# Design review: a minibinder against an Enterobacteriaceae DcrB-related protein

The target, a DcrB-related protein from Enterobacteriaceae: MNAIYRMNEGHLVLTGEDWLDCTMQVVRNTRTHTSLVITRAFIPEGRTFDDELAFQWAQVSAQIDNFKQTPPVVLTLPLLPDCPARETAATYLREPHFCCQRQLAVLLPERRLLMLTCTVLNAFSEEDERFWQQVKNTLDRD

The starting design, an 85-residue minibinder: MTYKQQVVLNILRRLYLIYIDLVEDDMSFDEAIDEIRGIIDELDKDPEDFEDVISDLRKAIERVEENKDASIVFQFVNLLASYLN

Structure prediction before any mutation:
Amino acid sequence: MNAIYRMNEGHLVLTGEDWLDCTMQVVRNTRTHTSLVITRAFIPEGRTFDDELAFQWAQVSAQIDNFKQTPPVVLTLPLLPDCPARETAATYLREPHFCCQRQLAVLLPERRLLMLTCTVLNAFSEEDERFWQQVKNTLDRD
Amino acid sequence: MTYKQQVVLNILRRLYLIYIDLVEDDMSFDEAIDEIRGIIDELDKDPEDFEDVISDLRKAIERVEENKDASIVFQFVNLLASYLN
Repeated sequence: MNAIYRMNEGHLVLTGEDWLDCTMQVVRNTRTHTSLVITRAFIPEGRTFDDELAFQWAQVSAQIDNFKQTPPVVLTLPLLPDCPARETAATYLREPHFCCQRQLAVLLPERRLLMLTCTVLNAFSEEDERFWQQVKNTLDRD
Repeated sequence: MTYKQQVVLNILRRLYLIYIDLVEDDMSFDEAIDEIRGIIDELDKDPEDFEDVISDLRKAIERVEENKDASIVFQFVNLLASYLN
């Protein structure tokens, strides 16, 4: 565990080994209202990376009207070439808009899952596509 | 950020902590369901503009009742994140 815990406003010290980071990050573009949400999960024992992703999507795909998704696409992240990664695209109706999502799932050591979800209303614009590509091109670990 | 978005952000944080407590075996699935029902009850006091969020939370309860798996709660965190646009 890193003893220095960094936030937007600065940092503080967490001592000992018993701290679990339960943060999520949410950023919104104030002009376009495009959002990026970063969450973290643990893959249960006995489930593979791909099985966990399929299980997660199955929980919502049958429950949400007009829900559509792509199969997860295998990709290699330029700055994290050793981390298995999958991208899924989904759309669903949330009146009066469609929500369009791109989800990047990254498998980290110790069965950890890093999830980045980009959501736009109605359709990804060219600007949204460039943003999403830049996220994938720049995602890195220390 | 709108009022609805602020409320949803707080709900996401609460659901994520429920997910963590389930993963750590610090909370039972029955307790998690009760916590989610508590969130619904809070929203029902002023339900205008939250009917869609309430519907999604009820679906989360149904899925957890059918298959007691913490990853279900995690996926509903990701689903509700879509309200933050």

The site spans the target's strands, neighbouring loops and a helix. Nonpolar surface comes from Cys22, Met24, Val37 and Met115, and from Phe55, Trp57, Val60 and Ile64 along and just beyond the helix, while Arg28, Arg47, Glu52 and Arg94 offer charged partners. The binder meets this surface mainly with its first and fourth helices, helped by its third.

Everything said here about structures, outcomes and binding is computed rather than measured. Each trial mutates the baseline, the best design so far, and is compared with it.

## Trial 1: I20N + I72V

Binder Ile20, in the first helix, touches target Cys22, and binder Ile72, in the fourth, lies against target Phe55 and Gln59. With I20N + I72V the modelled interface improves, and both mutations enter the baseline.

Asn20 reaches target Leu20 as well as Cys22, while Val72 keeps the same partners. Binder Asn67 gains a hydrogen bond to target Gln59, perhaps because the smaller valine leaves room, but this trial cannot apportion the credit.

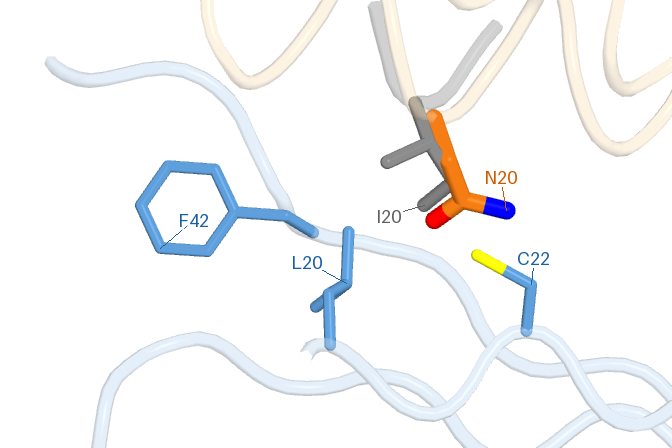
I20N, with the old side chain in gray, the new one in orange, and target Leu20, Cys22 and Phe42 in blue. In every panel, a dashed line is a polar contact in that particular model; a bond that most other predictions lack is treated as absent in the text.

## Trial 2: S82L

Binder Ser82, late in the fourth helix, hydrogen-bonds to target Tyr92 and Arg94. S82L is far inferior by the score and is dropped.

Leucine touches both residues but has no hydroxyl to bond with them, and binder Leu79 loses contact with target Tyr92. The position probably needs a small polar side chain.

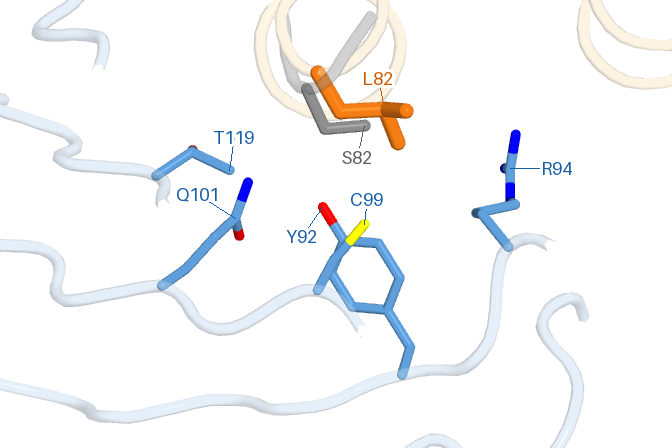
S82L beside target Tyr92, Arg94, Cys99, Gln101 and Thr119.

## Trial 3: Q75M

In the fourth helix, binder Gln75 rests against target Gln56 and Val60. Q75M leaves predicted binding about the same, so the baseline keeps glutamine.

Methionine, similar in length but nonpolar, holds those contacts and adds target Trp57. The extra contact brings no clear benefit.

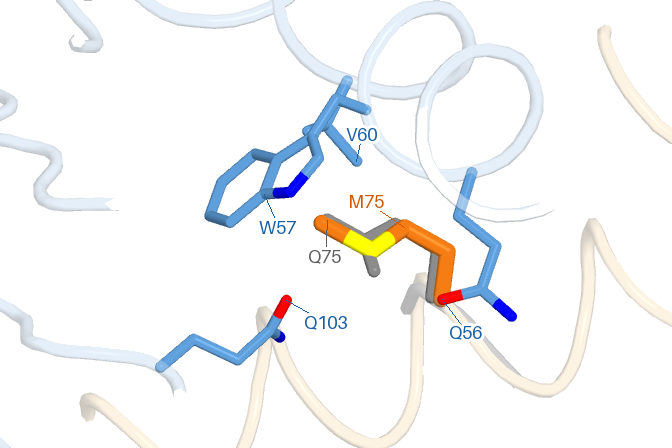
Q75M with target Gln56, Trp57, Val60 and Gln103.

## Trial 4: Q75K

Q75K gives the same binder position, next to target Gln56 and Val60, a positive charge. The modelled interface deteriorates sharply, and the baseline stands.

Lysine makes new hydrogen bonds, including to the backbone of target Phe55 and Ala58, so the contacts alone do not explain the result. Partly burying a charge against this helix may cost more than those bonds repay.

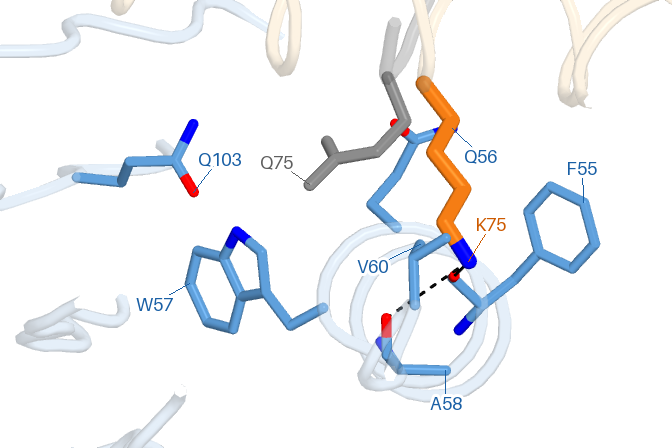
Q75K among target Phe55, Gln56, Trp57, Ala58, Val60 and Gln103.

## Trial 5: L12F

Binder Leu12, in the first helix, contacts target Met24. L12F is predicted to weaken binding and is not kept.

The ring also reaches target Val37, but the hydrogen bonds from binder Asn67 to target Gln59 and from binder Asn78 to target Thr39 disappear. The added bulk may shift how the whole binder sits.

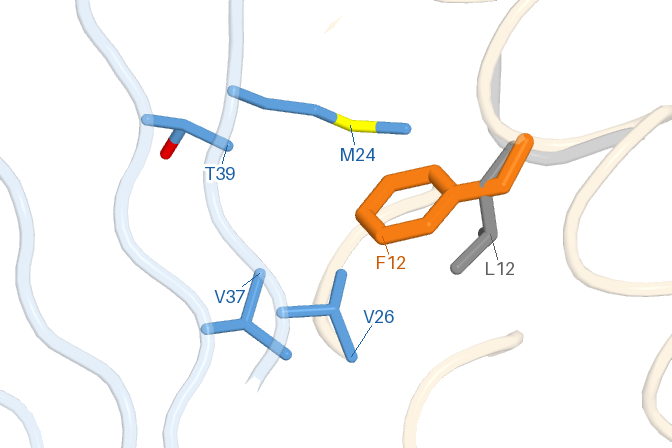
L12F near target Met24, Val26, Val37 and Thr39.

## Trial 6: L84V

At the end of the fourth helix, binder Leu84 touches target Val26, and its backbone hydrogen-bonds to target Arg28. L84V is about level by the score, and leucine stays.

Valine keeps the backbone bond but loses Val26, which binder Leu9 now touches. Leucine's side-chain contact therefore appears dispensable or easily replaced.

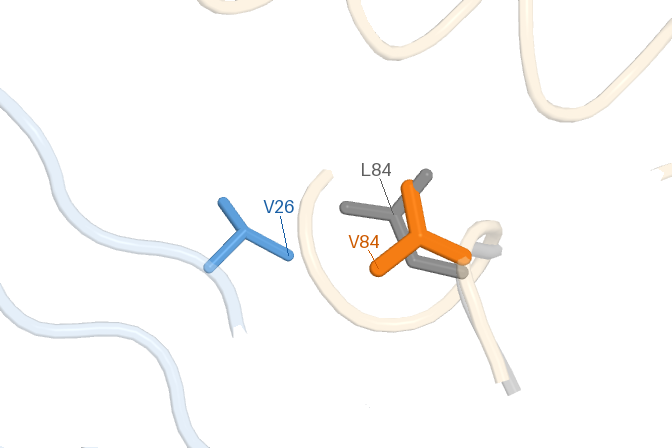
L84V and target Val26.

## Trial 7: Y19A

Binder Tyr19, in the first helix, lies against target Ala41 and hydrogen-bonds to the backbone of target Phe42. Y19A is predicted to weaken binding greatly and is discarded.

Alanine makes no lasting contact with the target. Binder Asn20 also loses target Leu20, and binder Phe74 loses target Thr39 and Arg40. Tyrosine probably anchors this edge of the interface through its reach and its hydroxyl.

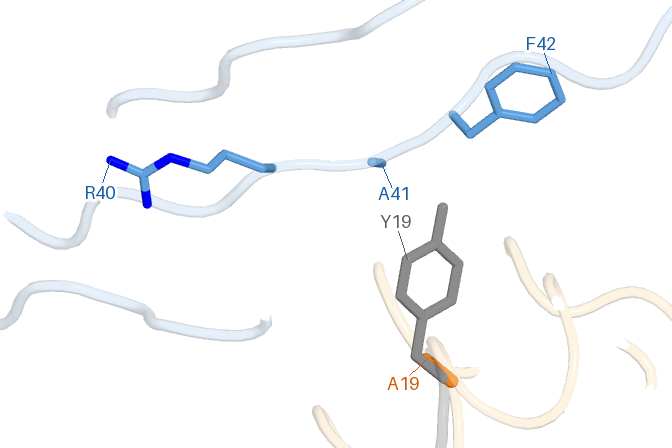
Y19A facing target Arg40, Ala41 and Phe42.

## Trial 8: L79F

Binder Leu79, midway along the fourth helix, sits among target Val60, Ile64 and Tyr92. L79F is superior by the score and joins the baseline.

Phenylalanine keeps these partners, and its backbone gains a hydrogen bond to Tyr92. Nearby, the backbone of binder Asn78 bonds to target Gln101 and binder Lys59 reaches target Ile64. Contact with target Val26 passes from binder Leu84 to Leu9. The ring likely fills this nonpolar hollow more completely.

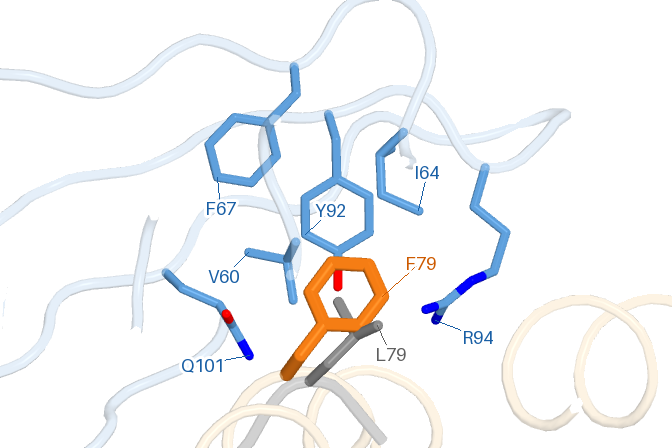
L79F amid target Val60, Ile64, Phe67, Tyr92, Arg94 and Gln101.

## Trial 9: M1L + E24Q

The binder's N-terminal Met1 touches target Arg28, and its first-helix Glu24 touches target Leu20. M1L + E24Q makes little difference to the score, and neither mutation is retained.

Both replacements keep their partners, and the backbone of binder Asn85 gains a hydrogen bond to target Arg28. Glu24 has no salt bridge with the target, which may be why its charge seems expendable.

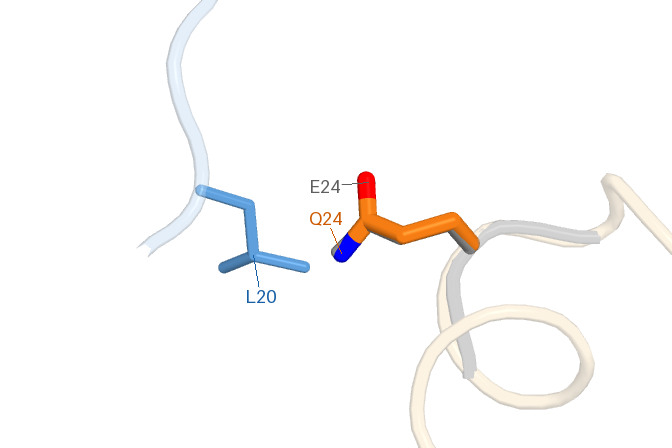
E24Q next to target Leu20.

## Trial 10: L84D

Binder Leu84 now holds the target only through its backbone bond to Arg28. With L84D the modelled interface deteriorates, so leucine remains.

Aspartate forms a salt bridge with target Arg28 and a hydrogen bond to target Ser35, but binder Asn85 loses its own bond to that serine. Since valine is tolerated here, the cost probably lies in desolvating the charge or competing with Asn85, more than in the shorter side chain.

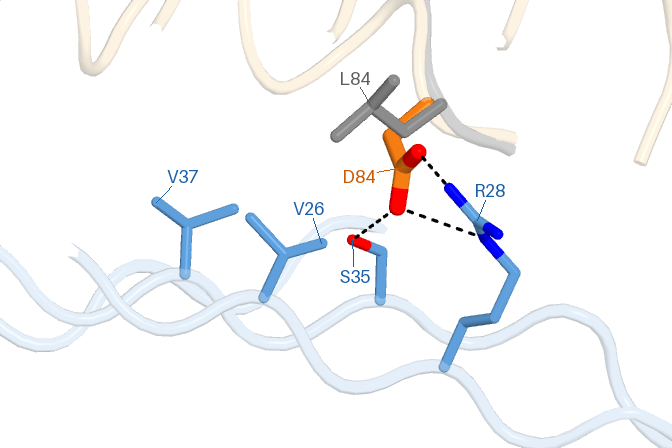
L84D with target Val26, Arg28, Ser35 and Val37.

## Trial 11: F74V

Binder Phe74, in the fourth helix, spreads across target Thr39, Arg40, Ala41, Gln56 and Met115. Predicted binding is essentially unchanged by F74V, and the baseline keeps phenylalanine.

Valine retains only Met115, while binder Tyr16 gains contact with target Arg40. That may compensate in part, but the contacts do not really explain why losing so much packing matters so little.

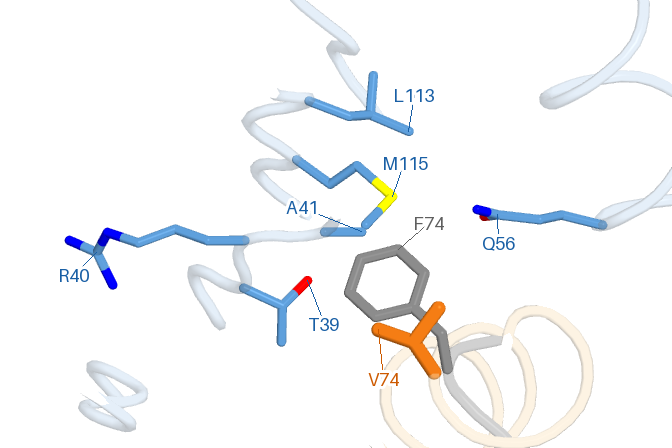
F74V against target Thr39, Arg40, Ala41, Gln56, Leu113 and Met115.

## Trial 12: V72I

V72I restores the starting residue where binder Val72 meets target Phe55 and Gln59. The result is inferior by the score, and valine is retained.

Isoleucine touches the same residues. Binder Ser71 gains a hydrogen bond to target Arg47, but binder Asn67 loses its bond to target Gln59. This mirrors trial 1 and shows that valine helps on its own in this baseline, plausibly because an extra carbon crowds the Asn67 bond.

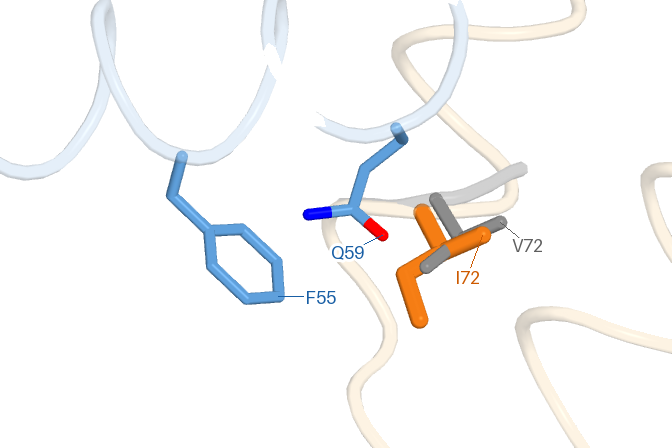
V72I beside target Phe55 and Gln59.

## Trial 13: Q75M

Binder Gln75 still contacts target Gln56 and Val60, and Q75M now lands on a baseline carrying Phe79. It is predicted to strengthen binding and is carried forward.

As in trial 3, methionine adds target Trp57, and this time binder Tyr16 also gains contact with target Arg40. The two baselines differ only by L79F. Binder positions 75 and 79 are a helical turn apart and share target Val60, so methionine and phenylalanine may form a better nonpolar patch together.

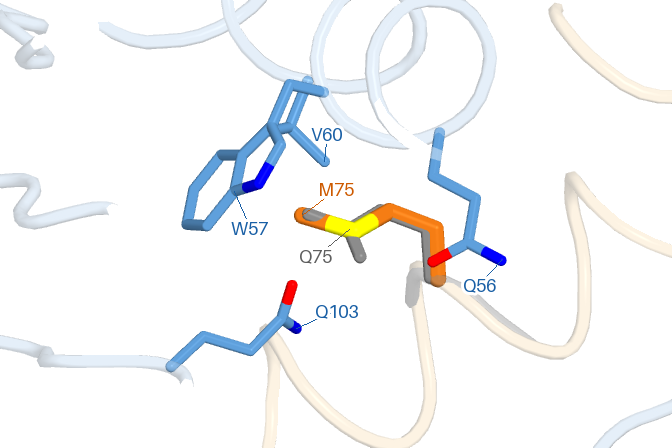
Q75M alongside target Gln56, Trp57, Val60 and Gln103.

## Trial 14: A81L + L84I

In the fourth helix, binder Ala81 faces target Val37, while the backbone of binder Leu84 bonds to target Arg28. Under A81L + L84I the modelled interface deteriorates severely, and the pair is rejected.

Leu81 adds target Thr117 and Ile84 keeps the backbone bond, but binder Met1, Leu9 and Asn20 lose target Arg28, Val26 and Leu20, respectively. Leu81 may wedge the surfaces apart, though neither mutation is tested alone.

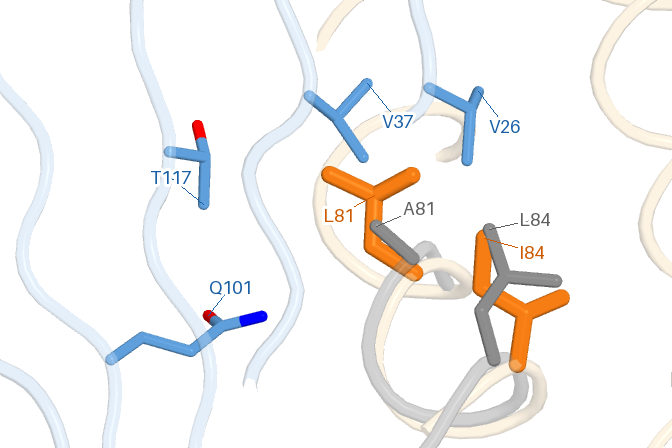
A81L + L84I with target Val26, Val37, Gln101 and Thr117.

## Trial 15: N10E

Binder Asn10, in the first helix, has no persistent partner on the target. N10E scores about the same as the baseline and is not adopted.

Glutamate finds no partner either, suggesting that this position has little bearing on the interface.

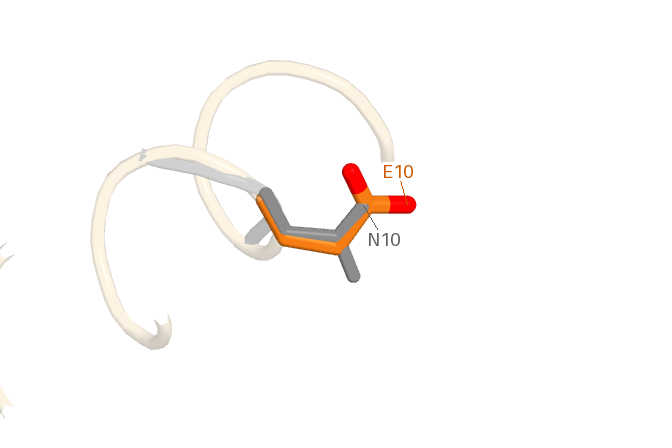
N10E, with no target residue near enough to be drawn.

## Trial 16: F76S + Y83D

Along the fourth helix, binder Phe76 covers target Gln59 and Val60, and binder Tyr83 leans on target Arg94. By the score, F76S + Y83D is far inferior, leaving the baseline in place.

Ser76 only grazes target Gln63, while Asp83 forms a salt bridge with Arg94. Binder Met75 loses target Trp57, and binder Lys59 loses target Ile64. The loss of aromatic packing probably outweighs the new charge pair, but the two mutations' effects cannot be separated.

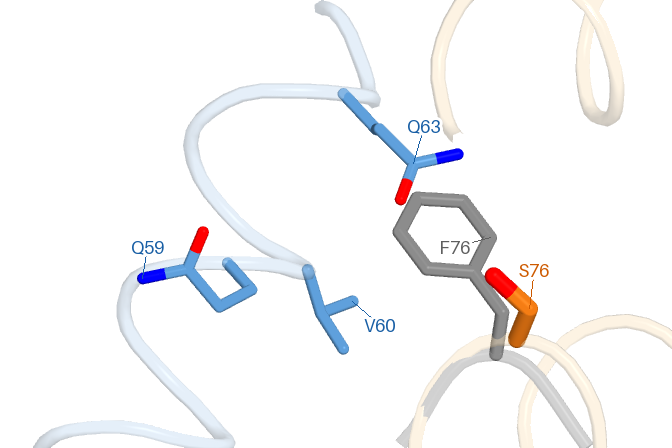
F76S near target Gln59, Val60 and Gln63.

## The final design

The best design carries I20N + I72V + Q75M + L79F: MTYKQQVVLNILRRLYLIYNDLVEDDMSFDEAIDEIRGIIDELDKDPEDFEDVISDLRKAIERVEENKDASVVFMFVNFLASYLN

It is far superior to the starting design by the score, and its interface is predicted with confidence.

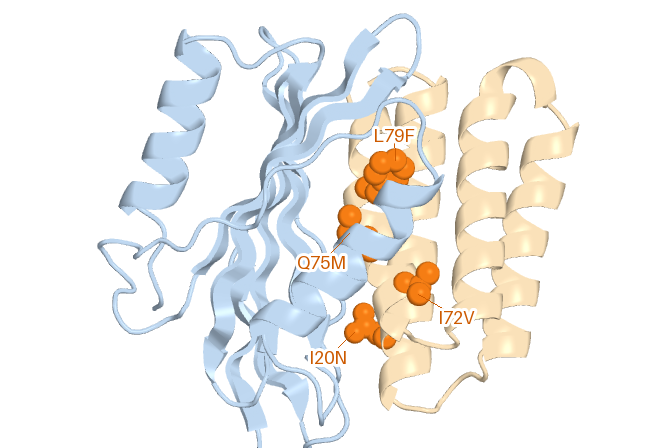
The final complex, with the target in pale blue, the binder in pale orange and the side chains that differ from the start as orange spheres.

## What this target wants from a binder

The predictions favor a closely fitted nonpolar face on the binder's fourth helix. That means compact Val72 against target Phe55 and Gln59, aromatic Phe79 among target Val60, Ile64 and Tyr92, and, with Phe79 present, Met75 reaching target Trp57. They also favor polar anchors on either side: binder Tyr19 bonded to the backbone of target Phe42, and a small hydroxyl-bearing residue at binder position 82 for target Tyr92 and Arg94.

On the evidence of paired mutations only, binder position 81 is best kept small, and positions 76 and 83 aromatic. The models are more tolerant at binder positions 1, 10 and 24, and accept valine at 74 or 84.

On the binder, the predictions argue against extra bulk at 12, 72 and 82, lysine at 75 and aspartate at 84. An added contact or salt bridge does not by itself improve predicted binding, and it deserves particular caution when it costs an existing hydrogen bond.